Scientist: The target is quinol monooxygenase from Nannocystis: MAIRQVITFRVQRGAAQAFIDGFGPIIDKVRGEDGCEQYELFVGHSDPDLLVMLERWRDVAAMQGALAKHYKGPDDPSVAFFRLVEGPPTRERYEV

The starting antibody Fv, numbered sequentially along its heavy (H:) and light (L:) chains, is: VH: QVQLVQSGAEVKKPGASVKVSCKASGYTSTDAYNNWVRQAPGQGLEWMGDIRLNTGTTQYDKKFQGRVTMTRDTSISTAYMELSRLRSDDTAVYYCARLFYDKSKKELKIVWGQGTTVTVSS VL: DIQMTQSPSFLSASVGDRVTITCRASQGISYVLAWYQQKPEKAPKRLIYAAIFLSSGVPSRFSGSGSGTEFTLTISSLQPEDFATYYCQQSELGTSTFGQGTKLEIK

All structures here are modeled, so every effect on binding is a prediction rather than a measurement.

What does L:V32S do?

Colleague: The calculation is indifferent to it. L:Val32 in CDR-L1 rests against target Gln12, whereas serine only grazes target Gln12 and Glu86. The starting design remains the parent.

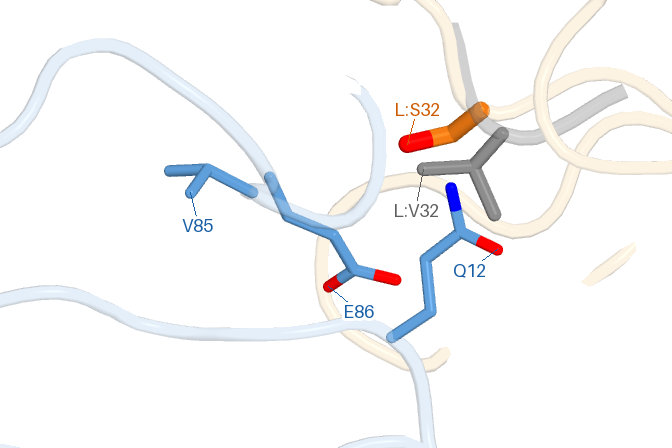
L:V32S beside target Gln12, Val85 and Glu86, with the old side chain gray, the new one orange and target residues blue. The close-ups each come from a single predicted structure, whose polar contacts are dashed; the text follows the consensus of the predictions, so the two can differ.

Scientist: What about H:Y33E/H:R52E?

Colleague: That design is strongly disfavored by the calculation. In the parent, H:Tyr33 in CDR-H1 lies against target Arg13 and Gly14 and hydrogen-bonds to target Asp49, while H:Arg52 in CDR-H2 contacts target Pro48. The variant cannot be placed reliably, so its contacts offer no explanation, and neither substitution can be blamed alone.

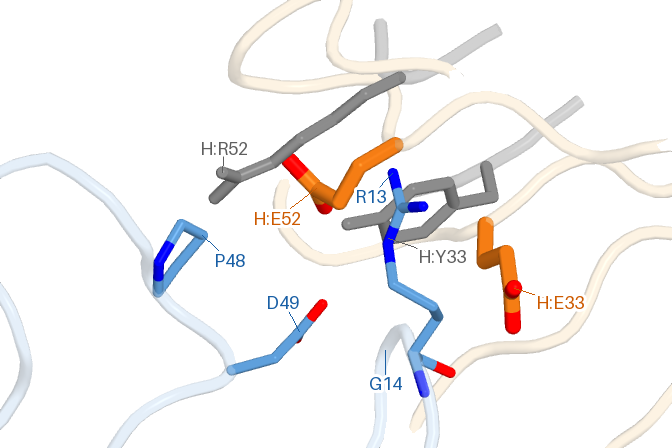
H:Y33E/H:R52E with target Arg13, Gly14, Pro48 and Asp49.

Scientist: And L:E92Y, in CDR-L3?

Colleague: It is predicted to stabilize the complex and becomes the parent. L:Glu92 presses a negative charge against target Glu86. Tyrosine keeps the contact without the charge, which probably relieves repulsion. L:Ser30 also gains a hydrogen bond to the backbone of target Val85.

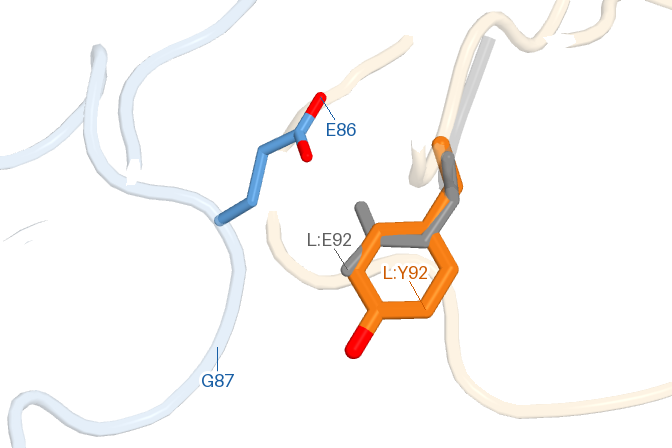
L:E92Y with target Glu86 and Gly87.

Scientist: How does L:Y92F compare?

Colleague: It is about level by the score, so tyrosine stays. Either ring sits against target Glu86, suggesting that the hydroxyl matters little. A contact between H:Gln59 and target Arg13 disappears without evident cost.

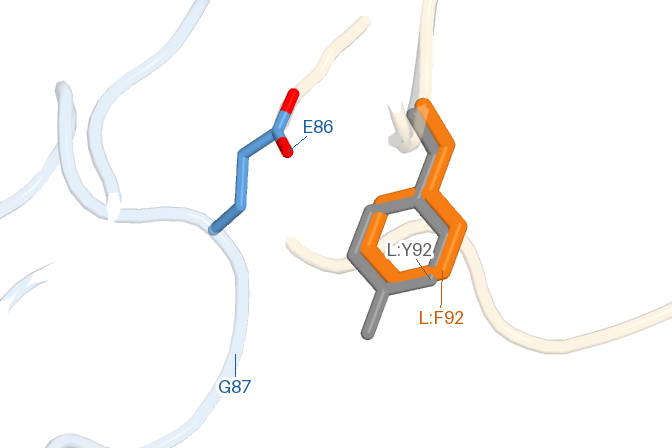
L:Y92F with target Glu86 and Gly87.

Scientist: What does L:V32S do on the current parent?

Colleague: Here it outperforms in silico and is carried forward. Valine contacts target Gln12 and Glu86; serine stays against the former and hydrogen-bonds to the latter. Elsewhere, H:Asp50 settles against target Arg13 and L:Leu93 against target Arg10, while hydrogen bonds from H:Tyr33 to target Asp49 and L:Ser30 to target Val85 are lost. Since this substitution is neutral alongside L:Glu92, removing that acid may be what lets serine engage the target's carboxylate.

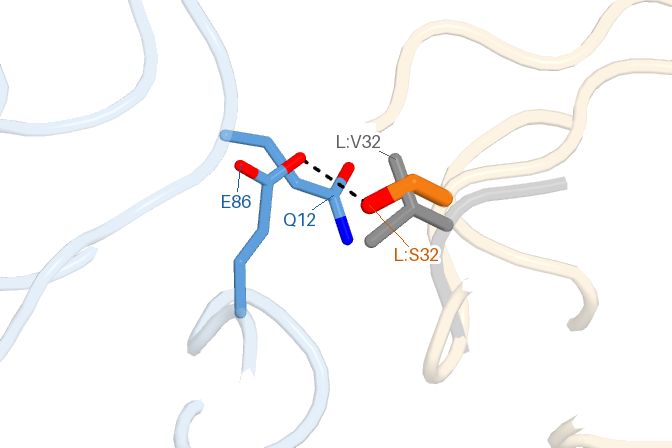
L:V32S with target Gln12 and Glu86.

Scientist: What happens with H:L108N, in CDR-H3?

Colleague: It is expected to reduce affinity sharply and is dropped. Leucine makes a nonpolar contact with target Ala15, while the polar asparagine merely skims target Gly14, Ala15 and Ala18. Lost hydrophobic packing is the likely cause, although L:Ser30 also shifts its hydrogen bond from the backbone of target Gly87 to that of Val85.

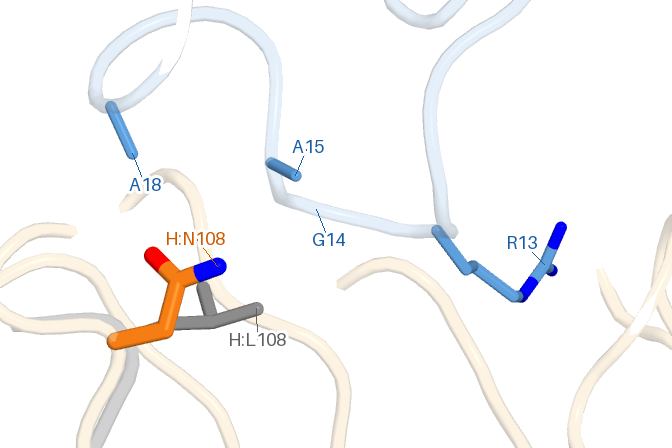
H:L108N with target Arg13, Gly14, Ala15 and Ala18.

Scientist: How does L:Y31D/L:I52V fare?

Colleague: The pair is favored by the calculation and gives the new parent. L:Tyr31 contacts and hydrogen-bonds to target Arg83. Aspartate keeps the contact, forms a salt bridge with that arginine and hydrogen-bonds through its backbone to target Gln12. In CDR-L2, L:Val52 touches the arginine as isoleucine does, and the backbone of framework L:Gly66 gains a hydrogen bond to it. Charge pairing plausibly helps, but neither substitution is assessed alone.

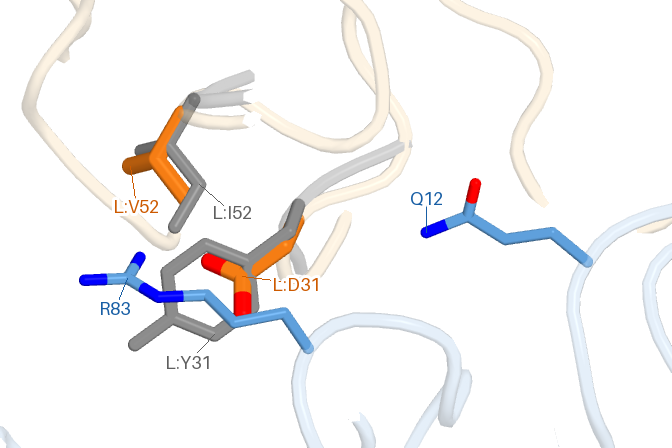
L:Y31D/L:I52V with target Gln12 and Arg83.

Scientist: And H:Y33V?

Colleague: Predicted affinity is essentially unchanged, and the parent stands. Valine hardly reaches target Arg13 and Gly14, which tyrosine covers, and the L:Gly66 hydrogen bond goes. H:Arg52 gains a salt bridge to target Asp49 but approaches the like charge of target Arg13. These changes may cancel.

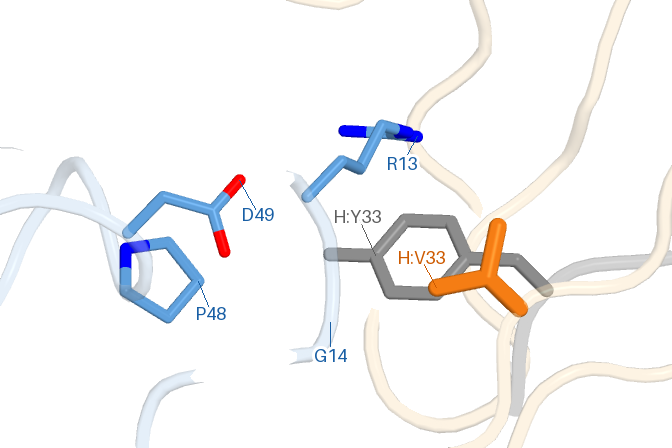
H:Y33V with target Arg13, Gly14, Pro48 and Asp49.

Scientist: What about L:F53Y, in CDR-L2?

Colleague: It is predicted to destabilize the complex greatly, so phenylalanine stays. L:Phe53 nestles against Ala80, Arg83 and Leu84 on a target helix. Tyrosine trades that packing for a hydrogen bond to the backbone of target Ala80, and L:Gly66 loses its bond to target Arg83. Accommodating the hydroxyl apparently costs more than it returns.

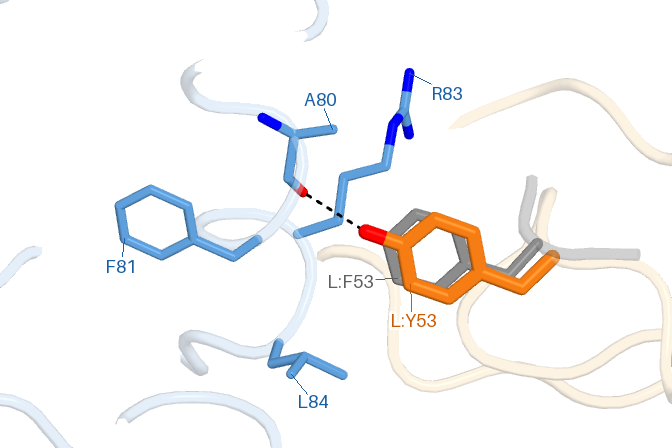
L:F53Y with target Ala80, Phe81, Arg83 and Leu84.

Scientist: And L:A50L, in the same loop?

Colleague: It is far inferior by the score and is set aside. Alanine lightly brushes target Gln12, Arg83 and Leu84, while leucine presses against target Gln12 and Leu84. Hydrogen bonds form from L:Ser91 to target Gln12 and H:Tyr33 to target Asp49. However, L:Asp31 and L:Ser32 lose their hold on target Gln12, and H:Tyr101 its packing against target Asp21. The extra bulk seems to disturb the surrounding fit.

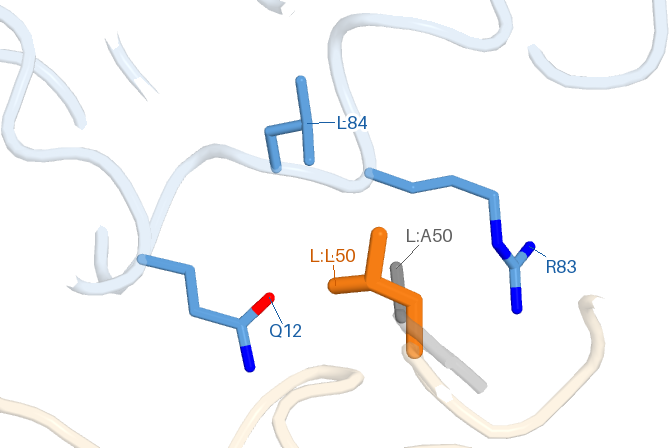
L:A50L with target Gln12, Arg83 and Leu84.

Scientist: What comes of L:S32K/L:F53Y?

Colleague: It underperforms badly in silico, leaving the parent in place. No dependable arrangement emerges, so the fate of the L:Ser32 bond to target Glu86 and the L:Phe53 helix contacts is unknown. L:F53Y is heavily disfavored alone, so the lysine's share cannot be judged.

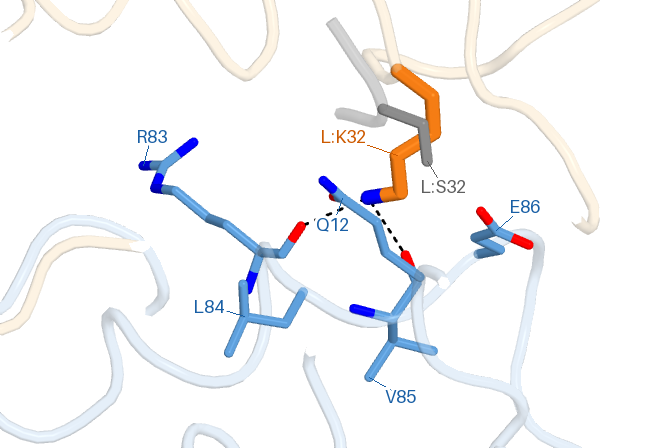
L:S32K with target Gln12, Arg83, Leu84, Val85 and Glu86.

Scientist: How about H:T57S, in CDR-H2?

Colleague: It performs much like the parent in silico and is not adopted. Neither threonine nor serine makes lasting contact with the target, so there is probably little to gain or lose.

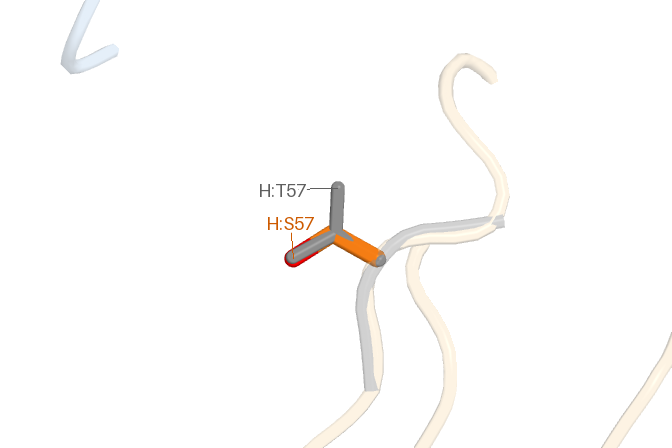
H:T57S, with no target residue near enough to draw.

Scientist: What does L:S91F do, in CDR-L3?

Colleague: The calculation disfavors it, and serine stays. L:Ser91 just reaches target Glu86, whereas phenylalanine leans on target Gln12. Crowding is possible, but the contacts do not explain the decline.

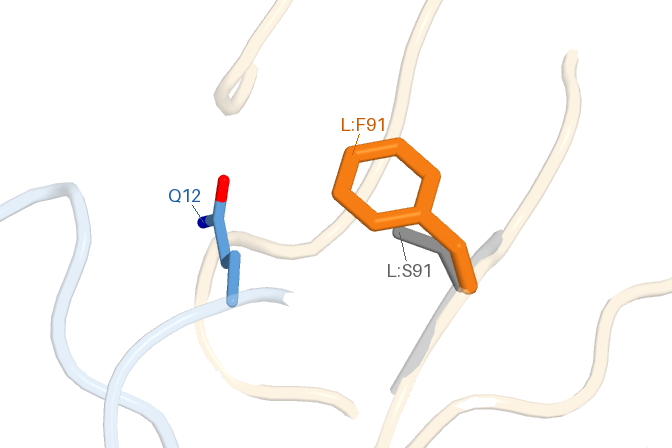
L:S91F with target Gln12.

Scientist: And L:S30K, in CDR-L1?

Colleague: It is expected to reduce affinity and is not kept. Serine hydrogen-bonds to the backbone of target Gly87, while lysine only glances off target Val85, Glu86 and Gly87. No salt bridge forms with the nearby acid, so the lost bond presumably goes uncompensated.

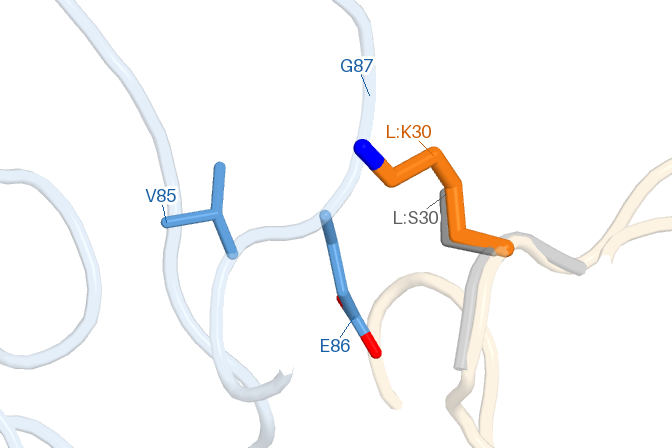
L:S30K with target Val85, Glu86 and Gly87.

Scientist: What about H:D50T, in CDR-H2?

Colleague: The complex is predicted to be about as stable, so the parent is retained. Threonine keeps aspartate's contact with target Arg13 but loses the salt bridge. That arginine gains hydrogen bonds with H:Gln59 and the L:Gly94 backbone, plus packing from H:Leu99, which may compensate.

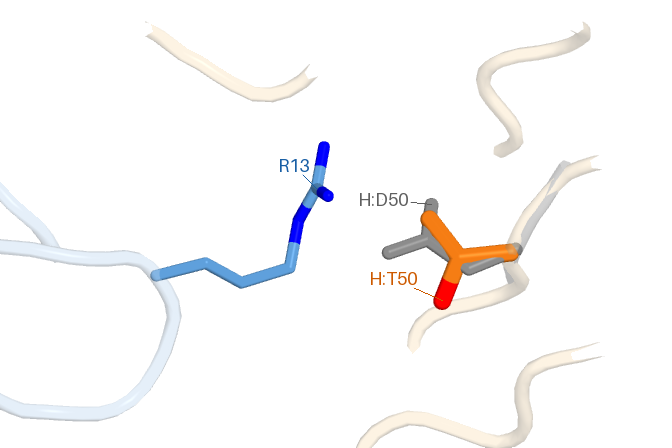
H:D50T with target Arg13.

Scientist: How does L:Y92T fare?

Colleague: It is markedly inferior by the score, so tyrosine remains. The ring lies against target Glu86, which threonine scarcely reaches. Taken with the glutamate and phenylalanine designs, this suggests that the position needs reach as well as freedom from negative charge.

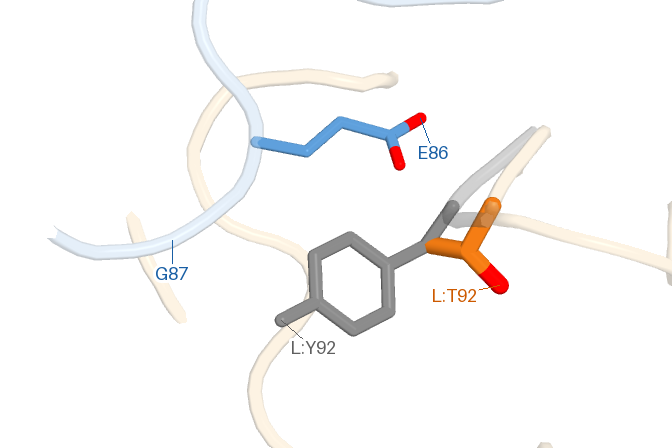
L:Y92T with target Glu86 and Gly87.

Scientist: Which design is best overall?

Colleague: The one carrying L:Y31D/L:V32S/L:I52V/L:E92Y, which far outperforms the start in silico and has a confidently modeled interface. Its sequence is: VH: QVQLVQSGAEVKKPGASVKVSCKASGYTSTDAYNNWVRQAPGQGLEWMGDIRLNTGTTQYDKKFQGRVTMTRDTSISTAYMELSRLRSDDTAVYYCARLFYDKSKKELKIVWGQGTTVTVSS VL: DIQMTQSPSFLSASVGDRVTITCRASQGISDSLAWYQQKPEKAPKRLIYAAVFLSSGVPSRFSGSGSGTEFTLTISSLQPEDFATYYCQQSYLGTSTFGQGTKLEIK

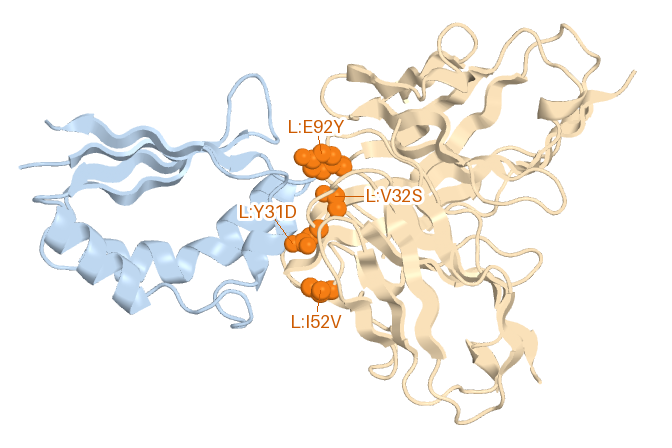
The whole final complex, with the target pale blue, the binder pale orange and side chains that differ from the start as orange spheres.

Scientist: What does this target want from a binder?

Colleague: Around target Glu86 and Gly87, the predictions favor an uncharged aromatic ring at L:92 and small hydrogen-bonding side chains at L:30 and L:32. Around target Arg83, they favor L:Asp31 together with L:Val52, and the nonpolar L:Phe53 against the helix. Target Ala15 appears to need a hydrophobic partner such as H:Leu108. H:Tyr101 and H:Lys103 offer target Asp21 a hydrogen bond and a salt bridge, though no substitution tests them. H:33, H:50 and H:57 tolerate the single substitutions examined.

The predictions argue against an acid or a short threonine at L:92, bulk at L:50 or L:91 near target Gln12, tyrosine at L:53, lysine at L:30, asparagine at H:108, and paired glutamates at H:33 and H:52.